Scientist: The target is a bacterial transcription antiterminator: MNISLFCNSGMSTSIMAQKLQAAYDAAGIEHLVEAYDYSSLPDVAEDTQIIILGPQIAWAQEDVERDYPDKIVLTLGIQEFGNMNGENLKSRIDELMAN

The starting minibinder is: SNEGLERKVIGMLLQSLIAGVEQALKGPLDAEDIQLLEEVEELIEELKAGIENGAPVDDLFDIIDKSYDKLQAVFRKQIAIKRANQ

Computed backbone of the complex, before any changes:
Amino acid sequence: MNISLFCNSGMSTSIMAQKLQAAYDAAGIEHLVEAYDYSSLPDVAEDTQIIILGPQIAWAQEDVERDYPDKIVLTLGIQEFGNMNGENLKSRIDELMAN
Amino acid sequence: SNEGLERKVIGMLLQSLIAGVEQALKGPLDAEDIQLLEEVEELIEELKAGIENGAPVDDLFDIIDKSYDKLQAVFRKQIAIKRANQ
Repeated sequence: MNISLFCNSGMSTSIMAQKLQAAYDAAGIEHLVEAYDYSSLPDVAEDTQIIILGPQIAWAQEDVERDYPDKIVLTLGIQEFGNMNGENLKSRIDELMAN
Repeated sequence: SNEGLERKVIGMLLQSLIAGVEQALKGPLDAEDIQLLEEVEELIEELKAGIENGAPVDDLFDIIDKSYDKLQAVFRKQIAIKRANQ
């Protein structure tokens, strides 16, 4: 399954993507986690099932949900993003998928 | 704890916050939004000082969270105006 992280600053989002990827790899779950600039969302959305927005672009969540009603959309909190805890983010995603 | 990584990410969030204020200034702003942006600019200076002085990361995250709440309110209004004009 493809999981895509977006923000206006690619480096910190890439670090979070790496942490989340490592959490899925450790669990033996085959997901592809990649980070992109928010401007790339229209091109990426066709191939992604889960859209994760960095806190820097939290204002975009309503637009993204409306524009991609078949995708799972979540926005990271400031401390959630700043802690860079891939296991906690994985747990949050897995809970959303179970519902 | 990965405090070194957290402090690096806090610096990146500061830069994104500064860029966000610059972007908000290019869009429509009413008096309430102008006041919110002034408050964000004050919080940015507090954040810079806290980073320089080695304040606890939880205190820095609190400043960032307050800043983004205010900036997000401004952006949401600007987006609503843009949609109404479509």

Colleague: All structures and binding outcomes here are computed predictions, not measurements.

Scientist: The first trial swaps the binder's phenylalanine 61 to asparagine. What happens?

Colleague: Phe61, on helix 3, rests against the target's Gln79 and Gly82. Predicted affinity falls sharply, and the binder can no longer be placed with confidence. A small polar amide probably cannot cover the surface that the broad ring does.

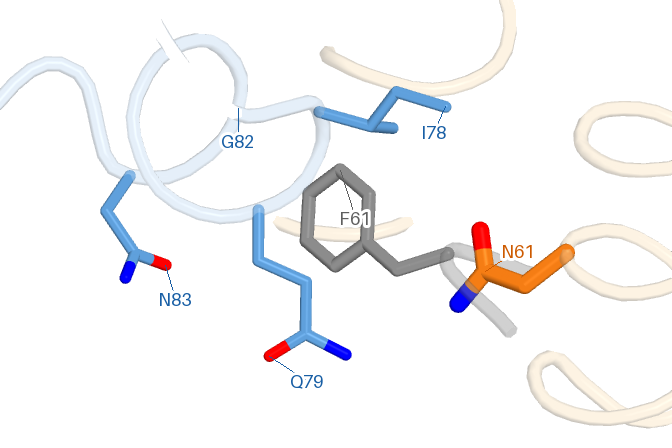
Phenylalanine 61 to asparagine, with the old side chain gray, the new one orange, and target Ile78, Gln79, Gly82 and Asn83 blue. Each close-up shows one of several predicted models, with close polar atoms joined by dashes; the text follows the consensus of the predictions, so the two can differ.

Scientist: What about leucine 13 to valine, on the binder's helix 1?

Colleague: Leu13 touches the target's Gln56 and Phe81. This variant comes out far behind the start in the prediction, with no reliable bound arrangement. Valine is still hydrophobic, but it may be too short to reach those partners, and it is less comfortable in a helix.

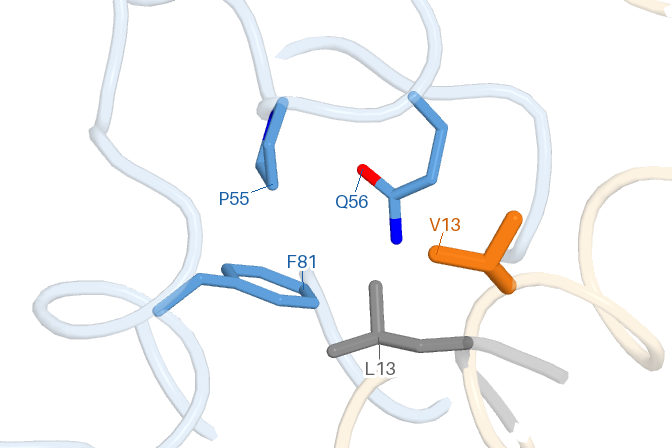
Leucine 13 to valine, beside target Pro55, Gln56 and Phe81.

Scientist: And leucine 5 to tryptophan, valine 9 to asparagine and phenylalanine 75 to isoleucine together?

Colleague: On helix 1, Leu5 meets target Met84, and Val9 meets target Phe81, Gly82 and Met84. On helix 3, Phe75 lies against target Trp59. Predicted binding is weaker. The docking is uncertain and no single swap can be blamed, though burying asparagine in a hydrophobic patch could be costly. The start remains the reference, the best design so far.

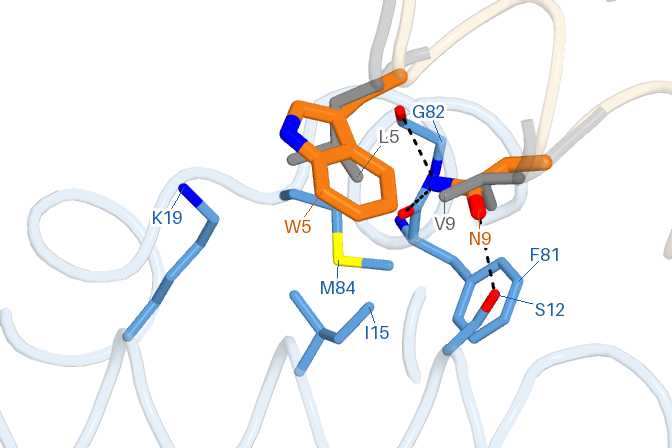
Valine 9 to asparagine and leucine 5 to tryptophan, near target Ile15, Phe81, Gly82 and Met84.

Scientist: How about lysine 8 to phenylalanine, glutamate 38 to lysine and glutamine 72 to histidine?

Colleague: Lys8, on helix 1, grazes target Met11. Glu38, on helix 2, has no lasting target contact, and Gln72, on helix 3, touches target Ala58 and Trp59. The set is predicted to improve binding and becomes the reference. Phe8 settles against Met11, His72 keeps glutamine's partners, and Lys38 stays off the interface. The rings may pack better, but their contributions are not separated.

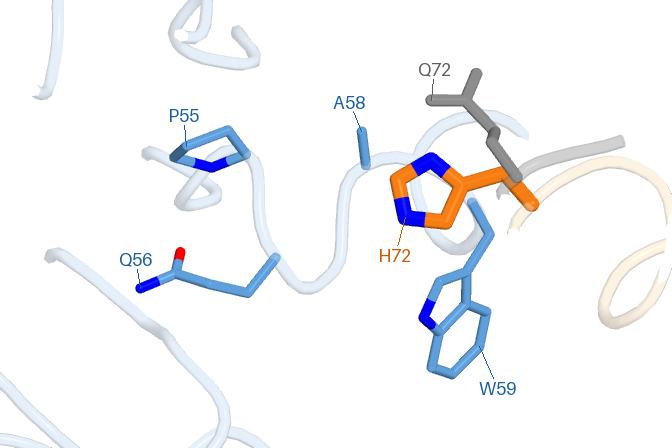
Glutamine 72 to histidine, with target Pro55, Gln56, Ala58 and Trp59.

Scientist: From there, what does phenylalanine 8 to isoleucine do?

Colleague: It replaces the ring lying on target Met11. Predicted affinity is about level, so Phe8 stays. Ile8 makes no steady contact, while the binder's Met12 now touches Met11. That may compensate, or the ring's contact may simply matter little.

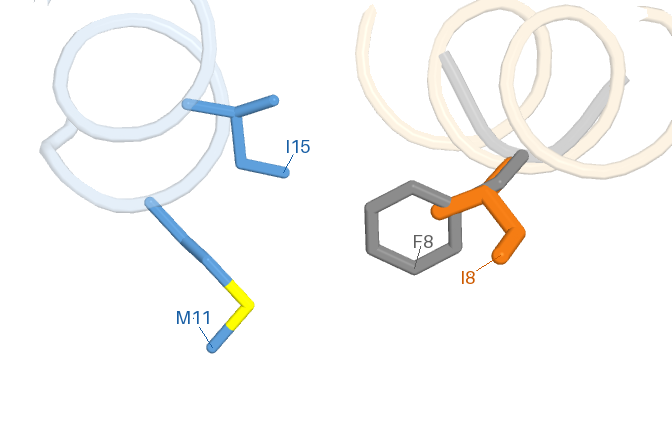
Phenylalanine 8 to isoleucine, near target Met11 and Ile15.

Scientist: On the binder's helix 3, what of aspartate 58 to serine, arginine 76 to histidine and arginine 83 to aspartate?

Colleague: Asp58 brushes target Gln79, and Arg76 leans on target Trp59. Arg83 forms a salt bridge with target Asp63, close to the like charge of target Arg66. The combination comes out behind in the prediction. His76 hydrogen-bonds to target Glu62, but Ser58 and Asp83 have no stable partners. The new bond may not repay the lost packing and salt bridge.

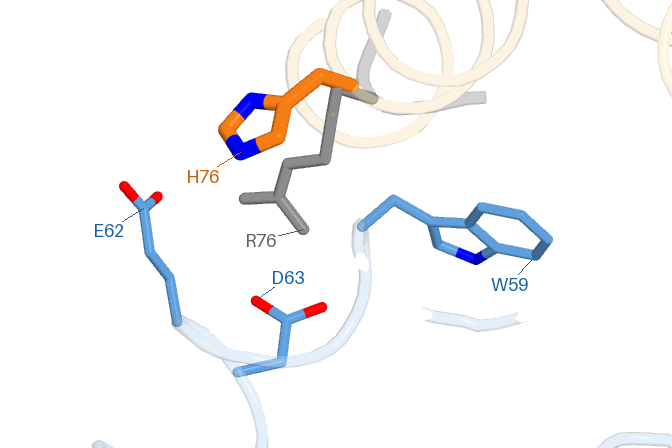
Arginine 76 to histidine, with target Trp59, Glu62 and Asp63.

Scientist: Suppose the swaps are asparagine 2 to glutamine and isoleucine 64 to threonine?

Colleague: In the reference, Asn2 on helix 1 has no steady partner, and Ile64 on helix 3 touches target Ile78. Predicted affinity rises, and both swaps carry forward. Gln2 hydrogen-bonds to the backbone of target Asn83, and Thr64 still touches Ile78. The binder's Leu13 gains contact with Ile78 as its Phe61 loses it. Glutamine's longer reach or this repacking could be responsible.

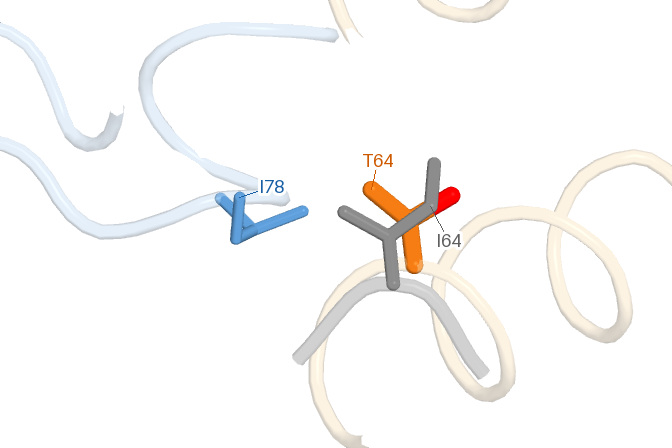
Isoleucine 64 to threonine, beside target Ile78.

Scientist: What follows from aspartate 65 to isoleucine, tyrosine 68 to histidine and phenylalanine 75 to leucine?

Colleague: All sit on helix 3, with Asp65 against target Ile78, Tyr68 spanning target Gln56 and Ile78, and Phe75 on target Trp59. Together the swaps are predicted to impair binding. Ile65 and Leu75 keep those partners and the binder's Val9 gains target Ser12, but His68 no longer reaches Gln56. The smaller ring is a plausible cause, though it is not tested alone.

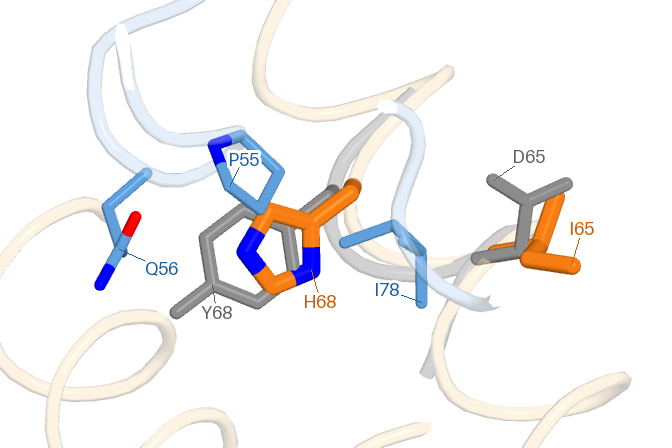
Tyrosine 68 to histidine and aspartate 65 to isoleucine, with target Pro55, Gln56 and Ile78.

Scientist: And the binder's phenylalanine 61 to isoleucine?

Colleague: The ring covers target Gln79 and Gly82, and predicted binding is much weaker without it. Ile61 touches both, plus target Ile78, but the binder's Val9 loses Gly82 and its Leu13 loses Ile78. Taken with the asparagine result, this suggests that shape matters as well as hydrophobicity. A flat ring can lie close over glycine, which has no side chain in the way.

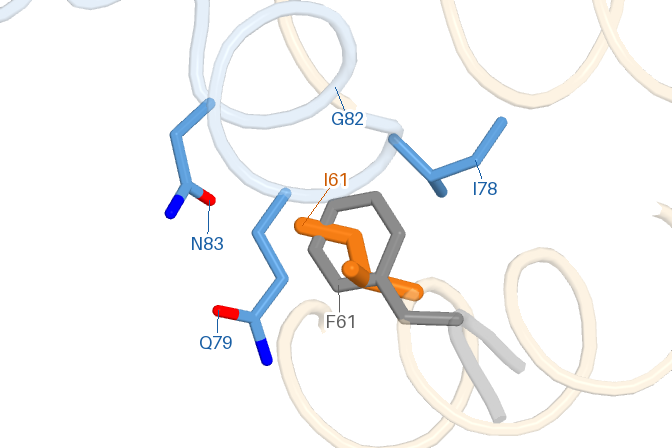
Phenylalanine 61 to isoleucine, beside target Ile78, Gln79, Gly82 and Asn83.

Scientist: How does leucine 5 to tyrosine fare?

Colleague: The binder's Leu5 sits against target Met84. The swap comes out far behind in the prediction. Tyr5 touches target Ile15 and Met84, while the binder's Glu6 loses its packing against target Asn83. The bulkier side chain may push this end of helix 1 out of position.

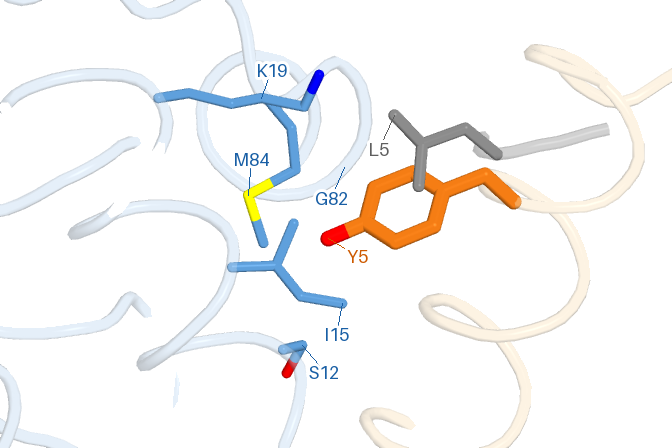
Leucine 5 to tyrosine, near target Ser12, Ile15, Lys19 and Met84.

Scientist: What about methionine 12 to glutamate, also on the binder's helix 1?

Colleague: Met12 rests on target Ser12. Predicted binding is stronger, making this the reference. Glu12 touches target Gly10 and hydrogen-bonds to the backbone of target Met11 and Ser12, as well as to the serine's side chain. The binder's Val9 also gains contact with Ser12. These target residues begin a helix, where free backbone NH groups often welcome a negative charge, which likely explains the gain.

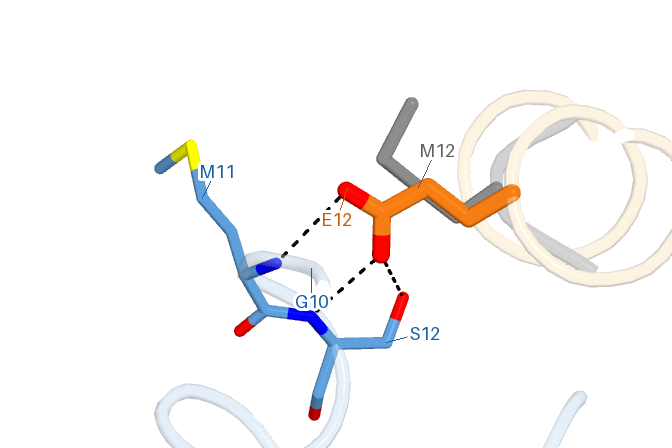
Methionine 12 to glutamate, with target Gly10, Met11 and Ser12.

Scientist: With Glu12 in the binder, what does leucine 5 to tyrosine do?

Colleague: Leu5 now contacts both Ile15 and Met84 of the target. Predicted affinity again falls steeply. Tyr5 only skims target Ile15, Lys19 and Met84, suggesting that the long, rigid ring cannot settle where leucine does.

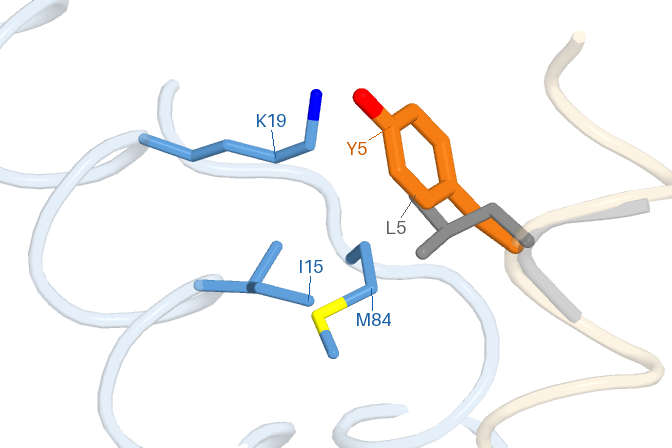
Leucine 5 to tyrosine, beside target Ile15, Lys19 and Met84.

Scientist: And leucine 5 to isoleucine, glutamate 12 to leucine and threonine 64 to phenylalanine?

Colleague: Leu5 has those same partners, Glu12 hydrogen-bonds to target Met11 and Ser12, and Thr64 touches target Ile78. The set is predicted to impair binding severely, and there is no trustworthy placement to inspect. Leucine's side chain cannot make glutamate's hydrogen bonds, but altered branching at binder position 5 or bulk at 64 could also contribute.

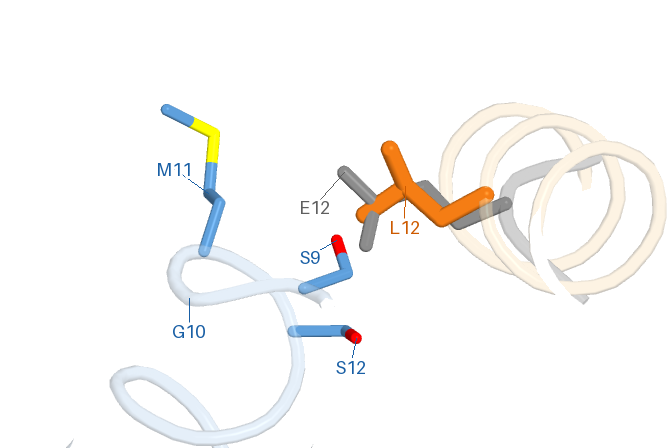
Glutamate 12 to leucine, with target Ser9, Gly10, Met11 and Ser12.

Scientist: What happens with isoleucine 79 to arginine, on the binder's helix 3?

Colleague: Ile79 lies against target Trp59. Predicted binding is essentially unchanged, and the reference keeps isoleucine. Arg79 holds the Trp59 contact and adds a salt bridge to target Asp63. Such pairs often gain little at a surface, where water already satisfies both charges, and that may apply here.

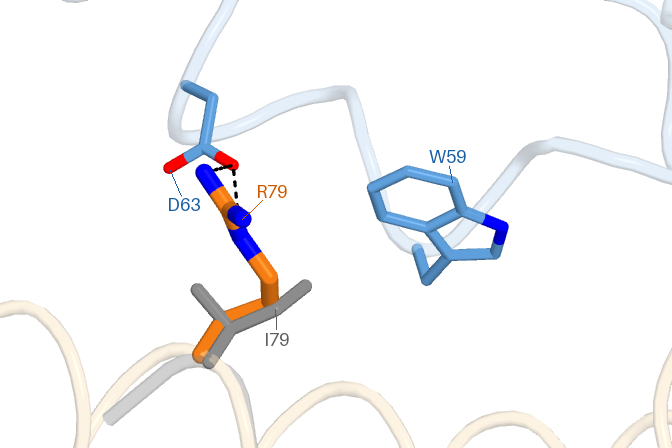
Isoleucine 79 to arginine, near target Trp59 and Asp63.

Scientist: How about phenylalanine 75 to valine?

Colleague: The binder's Phe75 also rests on target Trp59. Valine comes out ahead in the prediction and joins the reference. It still touches Trp59, and the binder's His72 now meets target Gln56 and hydrogen-bonds to its backbone. A smaller side chain may let helix 3 seat more closely. The earlier isoleucine and leucine here came with other swaps, which could have masked any benefit.

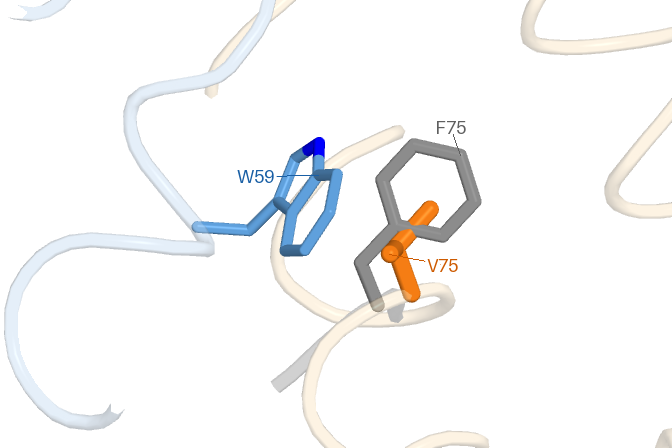
Phenylalanine 75 to valine, beside target Trp59.

Scientist: And the binder's histidine 72 to tryptophan?

Colleague: His72 touches target Gln56, Ala58 and Trp59 and makes that backbone bond. Predicted affinity falls. Trp72 keeps Ala58 but shifts to target Pro55, touching it and bonding to its backbone. It gives up Gln56 and Trp59, and the binder's Tyr68 loses Gln56 too. The larger ring seems to disturb a snug arrangement.

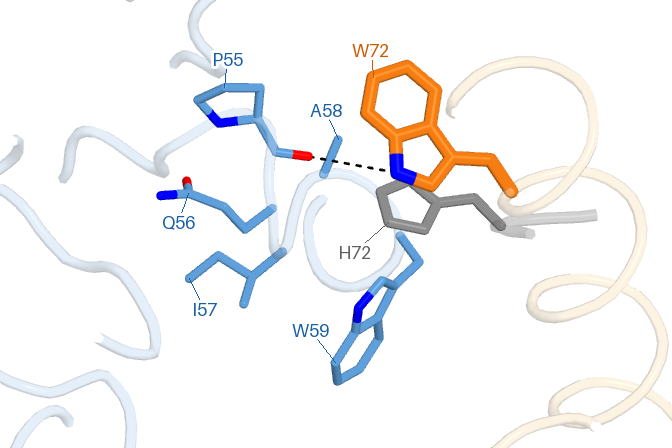
Histidine 72 to tryptophan, with target Pro55, Gln56, Ala58 and Trp59.

Scientist: What of glutamine 23 to lysine, leucine 47 to alanine and valine 75 to isoleucine?

Colleague: Gln23 on helix 1 and Leu47 on helix 2 make no lasting target contact, while Val75 touches target Trp59. The prediction is roughly a tie, so the reference stands. Lys23 and Ala47 remain unengaged and Ile75 keeps Trp59, though the binder's His72 loses its packing against target Gln56. Isoleucine appears tolerable here, at least in this company.

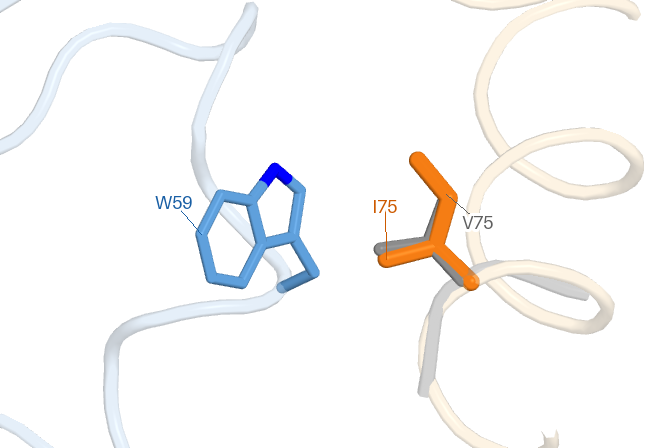
Valine 75 to isoleucine, next to target Trp59.

Scientist: What does glutamate 6 to isoleucine do, on the binder's helix 1?

Colleague: Glu6 lies against target Asn83 and hydrogen-bonds to it. Predicted affinity hardly moves, and glutamate stays. Ile6 touches target Gly82 and Asn83, and the binder's Phe61 also picks up Asn83. The added packing may offset the lost bond.

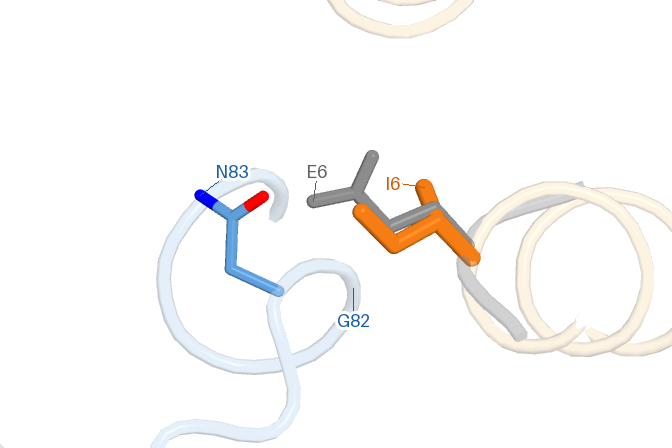
Glutamate 6 to isoleucine, with target Gly82 and Asn83.

Scientist: And leucine 5 to glutamate with histidine 72 to tryptophan?

Colleague: Leu5 covers target Ile15 and Met84, and His72 engages target Gln56, Ala58 and Trp59. Predicted binding is far weaker. Glu5 trades its hydrophobic contacts for a salt bridge with target Lys19, and Trp72 again takes target Pro55 and Ala58. Tryptophan alone costs less, suggesting that the salt bridge is a poor substitute for leucine's packing.

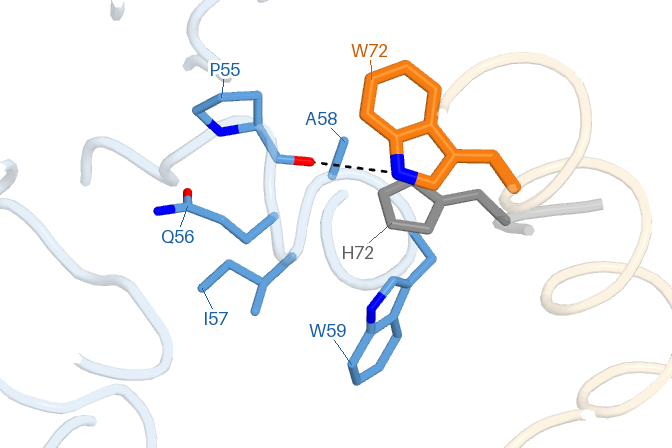
Histidine 72 to tryptophan, near target Pro55, Gln56, Ile57, Ala58 and Trp59.

Scientist: Which design ranks highest overall?

Colleague: The one carrying asparagine 2 to glutamine, lysine 8 to phenylalanine, methionine 12 to glutamate, glutamate 38 to lysine, isoleucine 64 to threonine, glutamine 72 to histidine and phenylalanine 75 to valine. It comes out far ahead of the start in the prediction, with a confidently modelled interface.

Its sequence is: SQEGLERFVIGELLQSLIAGVEQALKGPLDAEDIQLLKEVEELIEELKAGIENGAPVDDLFDITDKSYDKLHAVVRKQIAIKRANQ

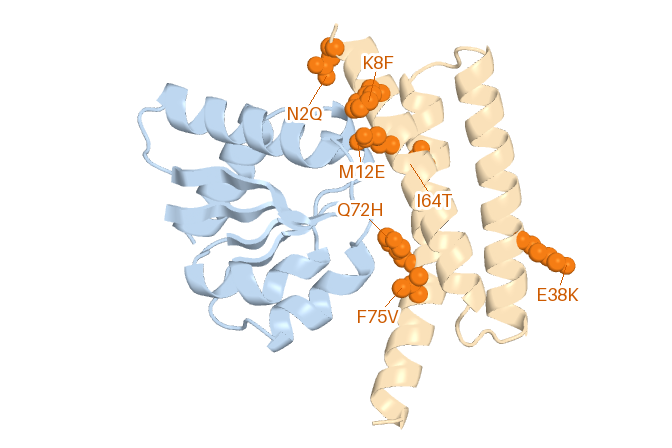
The whole final complex, with the target pale blue, the binder pale orange and side chains that differ from the start as orange spheres.

Scientist: So what does this target want from a binder?

Colleague: The predictions favor closely fitted side chains along binder helices 1 and 3. On helix 1, that means glutamate at 12 to bond with target Met11 and Ser12, leucine at 5 against target Ile15 and Met84, and leucine at 13 reaching target Gln56, Ile78 and Phe81. On helix 3, they favor phenylalanine at 61 over target Gln79 and Gly82, histidine at 72 by target Gln56, and a compact hydrophobic residue such as valine at 75 against target Trp59. Support for the binder's Gln2, Val9, Thr64, Tyr68, Arg76 and Arg83 comes only from combined swaps, while its positions 6, 8 and 79 allow some variety.

The predictions argue against tyrosine or glutamate at binder position 5, shortening 13, removing the ring at 61 and putting tryptophan at 72. An extra salt bridge is no assurance of higher predicted affinity, especially when it costs hydrophobic packing.